The target is the Stage 0 sporulation protein A homolog from Thermoanaerobacteraceae.

Target sequence: MSKILVVDDNKGICNLIEEIFRIDGHEVRSYTDISHFMEEIEDFVPDVGIFDLSMAKDMVKIINKVKRIHPNMKGIVMSADEPTEPLKNLPFIAKPFDILELKKLVYENLKQEMAV

Starting nanobody, numbered sequentially along its chain: QVQLVETGGGLVQPGGSLRLSCTASGFELYLAMSNWVRQAPGKGLEWLSGISGILGRTYYADSVKGRFTISRDNAKNTLYLQMNSLQPDDTAVYFCAKSTIMITSSGVVTPMDIWGQGTQVTVSS

Modelled complex:
Amino acid sequence: MSKILVVDDNKGICNLIEEIFRIDGHEVRSYTDISHFMEEIEDFVPDVGIFDLSMAKDMVKIINKVKRIHPNMKGIVMSADEPTEPLKNLPFIAKPFDILELKKLVYENLKQEMAV
Amino acid sequence: QVQLVETGGGLVQPGGSLRLSCTASGFELYLAMSNWVRQAPGKGLEWLSGISGILGRTYYADSVKGRFTISRDNAKNTLYLQMNSLQPDDTAVYFCAKSTIMITSSGVVTPMDIWGQGTQVTVSS
């Protein structure tokens, strides 16, 4: 069981990602609003964070702040356009993508095998 | 090798029933959206029904709602379509198809990308 964070302003995307990982027994929290997310992040310790880069103009600063709060979190970036120089060392996945590609990437970063 | 194979088609009298099966290999049905689609003689493709994800939510076109039932057996990796009250205009080739679940910049889409070869259903007196 792992703790997964999703930050994306599209509710449908958040709901899909929640469903895919909750079915495997993970705890998932998703946020469509940056202010609400920042109010709660200190009280949730994620193992992996999945961030939509297009959600805010300063998303790089927000991700870096979250990594300081939770230094053991692995960050993954979702982006329609690539690349972003300050985030080049994080795993990323370019939209459009198959949800199973995201699932594989998350598990690579959790070092936990997917249920068969 | 990813494959879908339909079975169970045939000739049936009006008002009759038929159950179609679609067995998948090379992927797990519950990780995708699975669909039934038909093509009547001289017509285009008509989506009939779908079943999604591990929760197995079911969806139906208005033209078959109440007469057709989609279901899935995950242990056999097999999709079913129970067709009741069949009429001559249900005569078609019936396909099962897998949708890929895609995240796009505008949201979630589910294009159908893997198709079976189809099974013929003929409703005639």

All structures and binding effects described here are predicted by computation rather than measured.

## Candidate 1

The binder's edits are Y to F at position 30, I to L at 101 and S to F at 106. Y30 has no stable contact, I101 rests against target L16 and I99, and S106 grazes target N10. When these edits enter the starting design, predicted binding declines. No reliable pose emerges to show which is responsible, and the starting design remains the baseline.

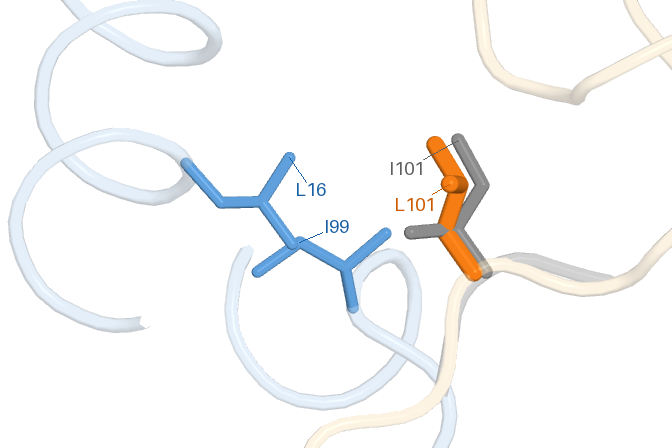
I to L at position 101 beside target L16 and I99, with the old side chain gray, the new one orange and target residues blue. Dashes in these pictures mark polar contacts in a single prediction; some don't hold up in repeat predictions, and the text doesn't count them.

## Candidate 2

The edit is S to G at position 105, a CDR3 residue that lightly brushes target A80 and K95. If it is engineered in, the target is expected to find the binder a far looser partner. The pose becomes uncertain, perhaps because glycine makes the loop too flexible.

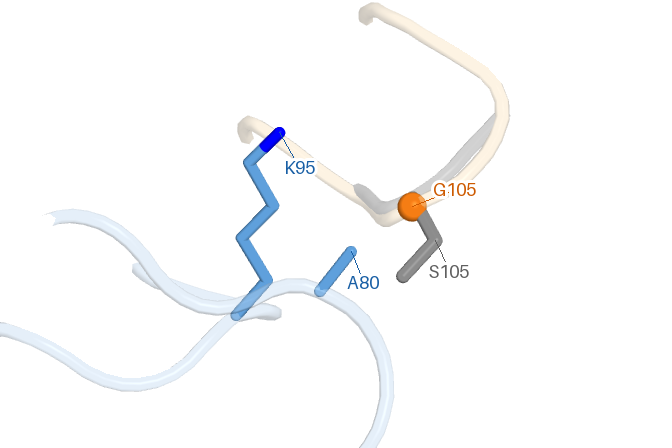
S to G at position 105, near target A80 and K95.

## Candidate 3

The edit is I to W at position 54 in CDR2, where isoleucine contacts target I23. The prediction flags little or no change in affinity. The tryptophan meets target L16 instead, apparently trading one hydrophobic contact for another, and is not kept.

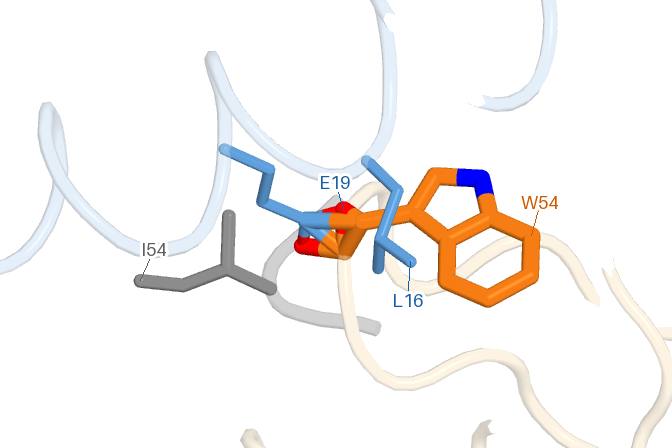
I to W at position 54 near target L16 and E19, with the old binder laid onto the new pose.

## Candidate 4

The edits are Y to W at position 30, I to A at 103 and T to G at 104. Y30 has no regular partner, I103 nestles among target I13, L16, I17, K95, F97 and I99, and T104 meets target P96. The computed verdict is severe impairment. No dependable pose results. Alanine plausibly leaves the hydrophobic patch underfilled, though its effect is not isolated.

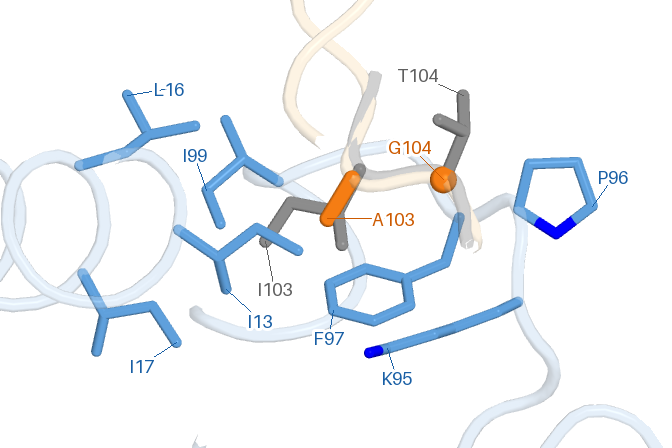
I to A at position 103 and T to G at 104, with target residues including I13, P96 and F97.

## Candidate 5

The edits are I to S at position 103, T to M at 104 and G to I at 107. I103 and T104 cover that same patch and target P96, while G107 skims target N10 and I13. Should these edits be made, predicted recognition deteriorates sharply. The pose is unresolved; polar serine may suit the patch poorly, or the bulkier replacements may distort the loop.

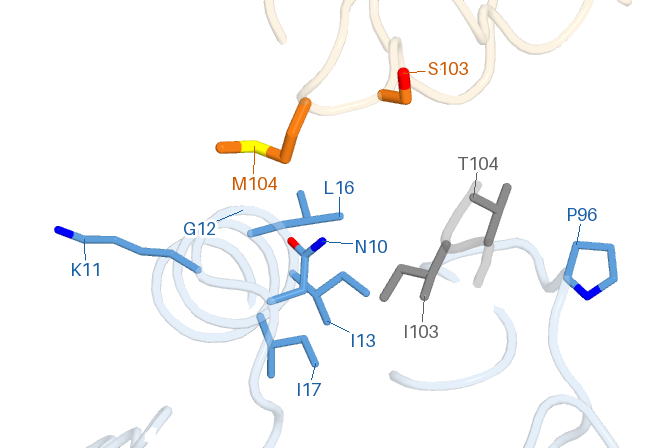
I to S at position 103 and T to M at 104, laid onto the earlier pose near target I13, L16, I17 and P96.

## Candidate 6

The edits are I to W at position 54, I to Y at 101 and I to V at 103. I54 touches target I23, I101 touches target L16 and I99, and I103 occupies the hydrophobic patch. If we introduce all three, we see tighter predicted binding, and this becomes the baseline.

W54 now spans target I20, I23, I99 and L100. Y101 keeps its predecessor's partners, while V103 narrows its reach to target I13 and F97. Their backbone hydrogen bonds to target I99 and F97, respectively, survive. Since tryptophan alone is neutral, any benefit from it seems to depend on the CDR3 edits.

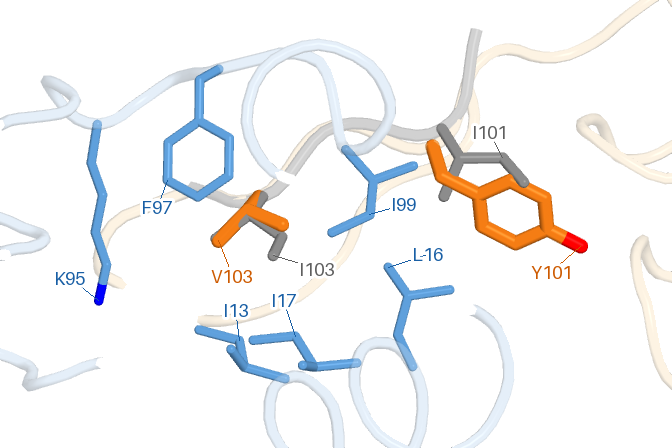
I to V at position 103 and I to Y at 101, with target residues including I13, L16, F97 and I99.

## Candidate 7

The edits are L to I at position 31, W to R at 54 and S to Y at 106. L31 grazes target L100, W54 covers the surface around target I20, and S106 makes a backbone hydrogen bond with target N10. When these enter the baseline, modelled binding declines steeply. Positions 31 and 106 keep their contacts. R54 retains target I23 and forms a salt bridge with target D24, which probably cannot repay the lost hydrophobic packing.

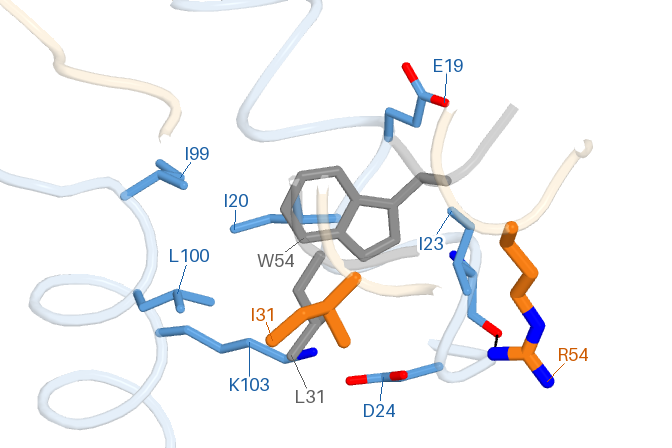
W to R at position 54 and L to I at 31, near target I20, I23, D24 and L100.

## Candidate 8

The edits are W to L at position 54 and L to R at 55. W54 bridges the helices bearing target I20 and I99, and L55 leans on target E19. With both engineered in, the binder is predicted to be a looser partner. L54 reaches only target E19, I20 and I23. R55 forms a salt bridge with target E19, and binder Y30 and L31 gain packing, but these apparently fail to replace the large ring.

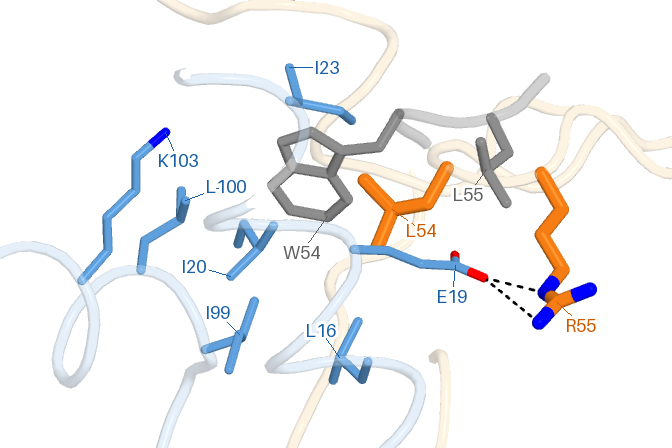
W to L at position 54 and L to R at 55, near target E19, I20, I23 and I99.

## Candidate 9

The edits are W to I at position 54 and L to R at 55, replacing the same bridging ring and contact with target E19. The prediction flags a possible affinity loss. I54 touches target E19, I20 and I23, and R55 again forms its salt bridge. Losing tryptophan is a plausible cause, although the arginine may contribute.

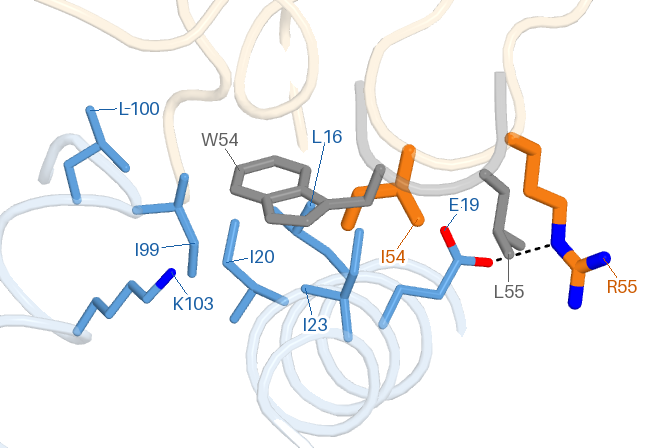
W to I at position 54 and L to R at 55, near target E19, I20, I23 and I99.

## Candidate 10

The edit is T to H at position 100 in CDR3, where threonine hydrogen-bonds to target D98. The computed verdict is essentially no change, so the baseline stands. Histidine rests against D98 without the hydrogen bond, suggesting that this bond is dispensable.

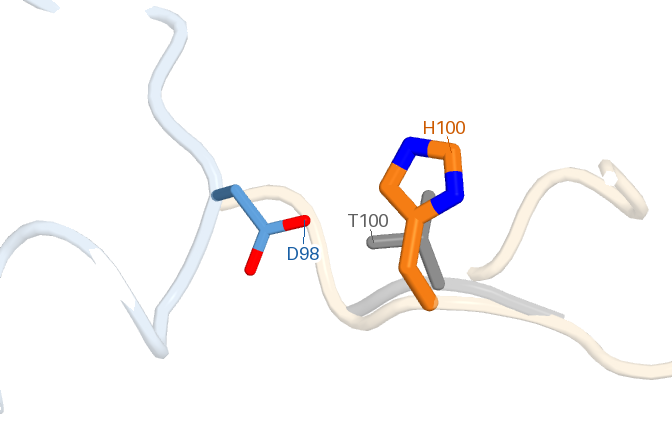
T to H at position 100, beside target D98.

## Candidate 11

The edit is V to I at position 108 in CDR3, which contacts target I13 and L16. Should it be made, predicted recognition continues about unaltered. Isoleucine meets the same residues, so its extra carbon seems to add little, and valine stays.

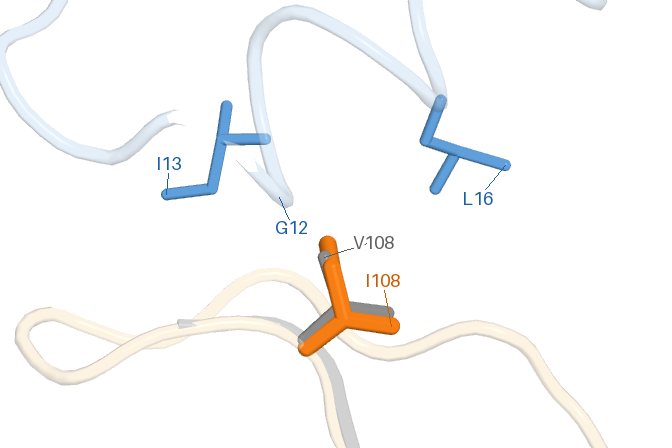
V to I at position 108, beside target G12, I13 and L16.

## Candidate 12

The edit is S to T at position 52, a CDR2 residue without a persistent target contact. If we introduce it, we see tighter modelled binding, and it joins the baseline. Threonine has no persistent contact either, so the contacts do not explain the gain.

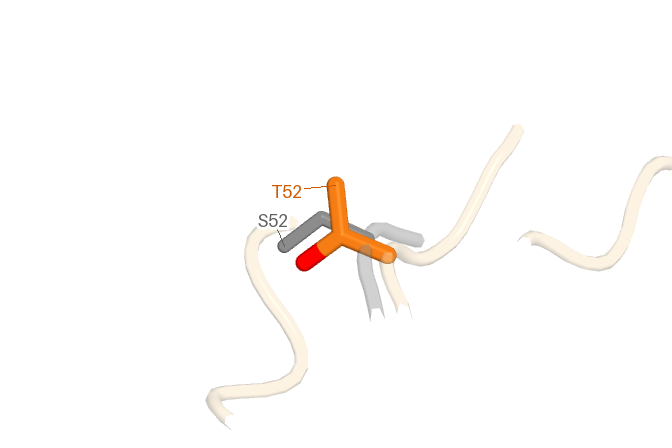
S to T at position 52, with no target residue near enough to draw.

## Candidate 13

The edits are L to D at position 55 and Y to R at 101. L55 contacts target E19, including a backbone hydrogen bond, and Y101 lies against target L16 and I99. When both are introduced, predicted binding falls sharply. D55 disengages, perhaps repelled by target E19. R101 forms a salt bridge with that glutamate but stops packing against target I99, and W54 loses target I20 and L100. Either edit could be responsible.

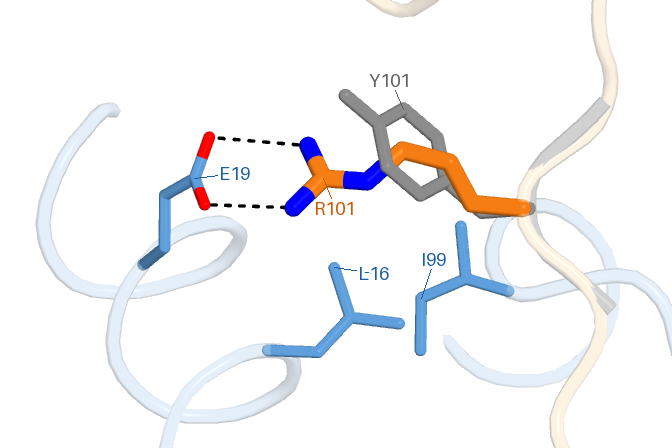
Y to R at position 101, with target L16, E19 and I99.

## Candidate 14

The edit is M to Y at position 102 in CDR3, where methionine lies along target P96, F97 and D98. With it engineered in, the target is expected to find a tighter partner, and the edit is kept. Tyrosine contacts F97 and D98, while binder T100 switches from hydrogen bonding to packing against D98. The rigid ring may fit this loop better than flexible methionine.

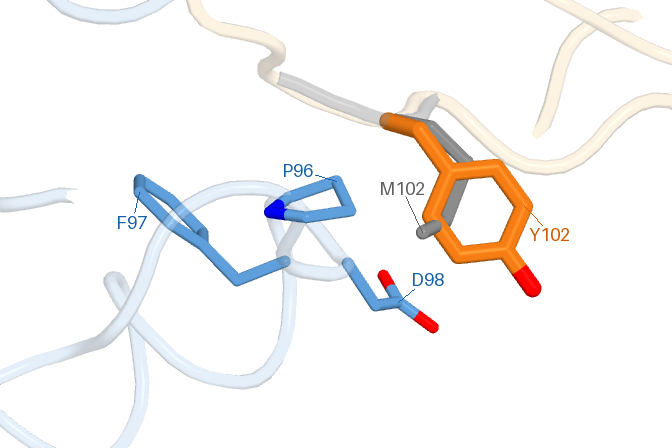
M to Y at position 102, along target P96, F97 and D98.

## Candidate 15

The edits are L to N at position 55, which engages target E19, and V to L at 103, which touches target I13 and F97. The prediction flags a large affinity loss. N55 only brushes target E19 and I23. L103 adds target I17 and I99, but the pose shifts and S106 loses its bond to target N10. Leucine's shape may displace the loop, or the weakened CDR2 contact may be to blame.

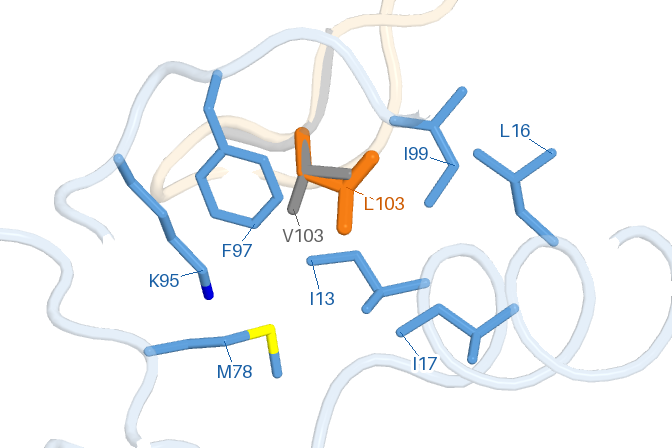
V to L at position 103, with target residues including I13, I17, F97 and I99.

## Candidate 16

The edits are L to D at position 31 in CDR1, which contacts target L100, and L to K at 55, which engages target E19. The computed verdict is improvement, and both are carried forward. Each keeps its contacts, while V103 gains target K95 and W54 loses target L100. Lysine may complement the glutamate's charge, but no salt bridge between them appears, and neither edit is tested alone.

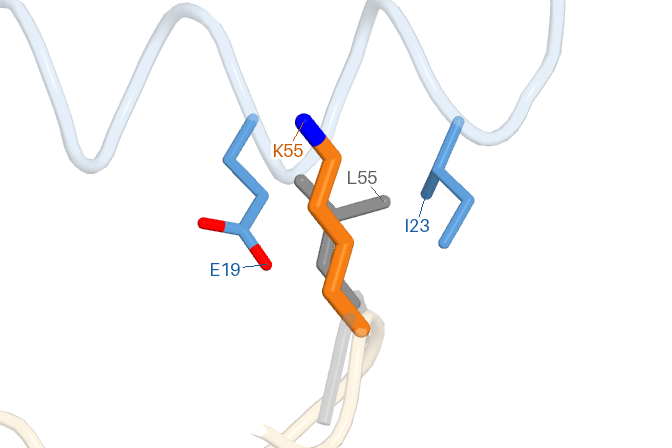
L to K at position 55, beside target E19 and I23.

## Candidate 17

The edits are Y to I at position 101, which touches target L16 and I99, and V to I at 108, which touches target I13 and L16. Should both be made, predicted recognition deteriorates. Those contacts persist, but V103 loses target K95 and S106 its bond to target N10. Because the edit at 108 is neutral on an earlier baseline, removing tyrosine is the likelier cause.

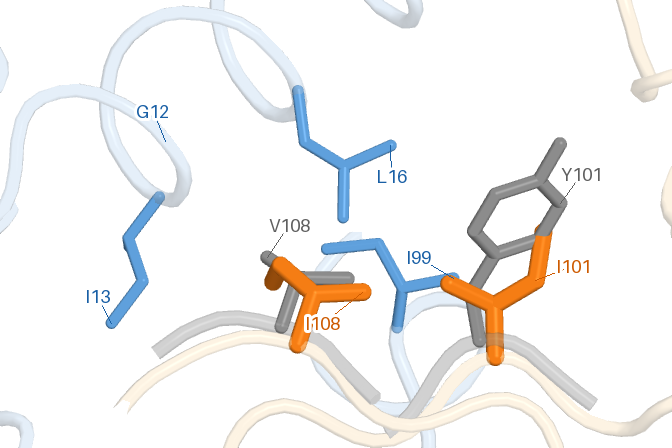
Y to I at position 101 and V to I at 108, with target G12, I13, L16 and I99.

## What the target favors

Candidate 16 is the best design, predicted to bind far better than the start. It carries D31, T52, W54, K55, Y101, Y102 and V103.

Final sequence: QVQLVETGGGLVQPGGSLRLSCTASGFELYDAMSNWVRQAPGKGLEWLSGITGWKGRTYYADSVKGRFTISRDNAKNTLYLQMNSLQPDDTAVYFCAKSTYYVTSSGVVTPMDIWGQGTQVTVSS

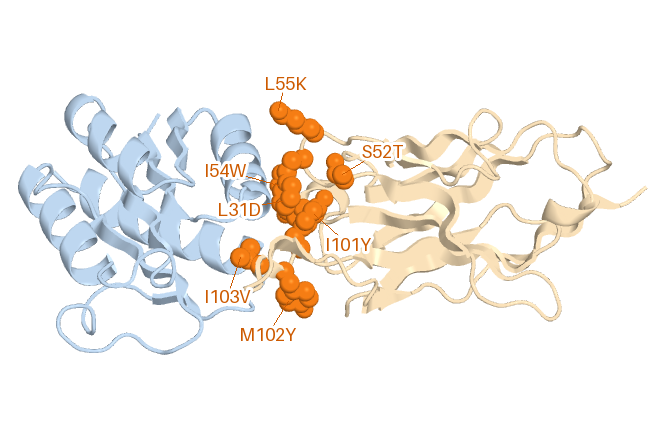
The final complex, with the target pale blue, the binder pale orange and side chains that differ from the start as orange spheres.

The predictions favor a CDR3 whose backbone at positions 101 and 103 hydrogen-bonds to target I99 and F97. Tyrosine is preferred at 102, against target F97 and D98, and probably at 101, against target L16 and I99. Position 103 suits a beta-branched hydrophobic residue facing target I13 and F97, with valine in the best design. Position 108 accepts valine or isoleucine, and 100 accepts threonine or histidine.

In CDR2, the predictions favor threonine at 52 and, alongside Y101 and V103, tryptophan at 54 over target I20 and I23. Position 55 suits leucine or, together with D31, lysine against target E19, which also forms a salt bridge with binder R57.

The predictions argue against glycine at 105. Less certainly, because these edits come in combinations, they disfavor alanine, serine or leucine at 103, arginine at 54 or 101, smaller aliphatic replacements for W54, and aspartate or asparagine at 55. Candidates that trade hydrophobic packing for a new salt bridge consistently lose predicted affinity.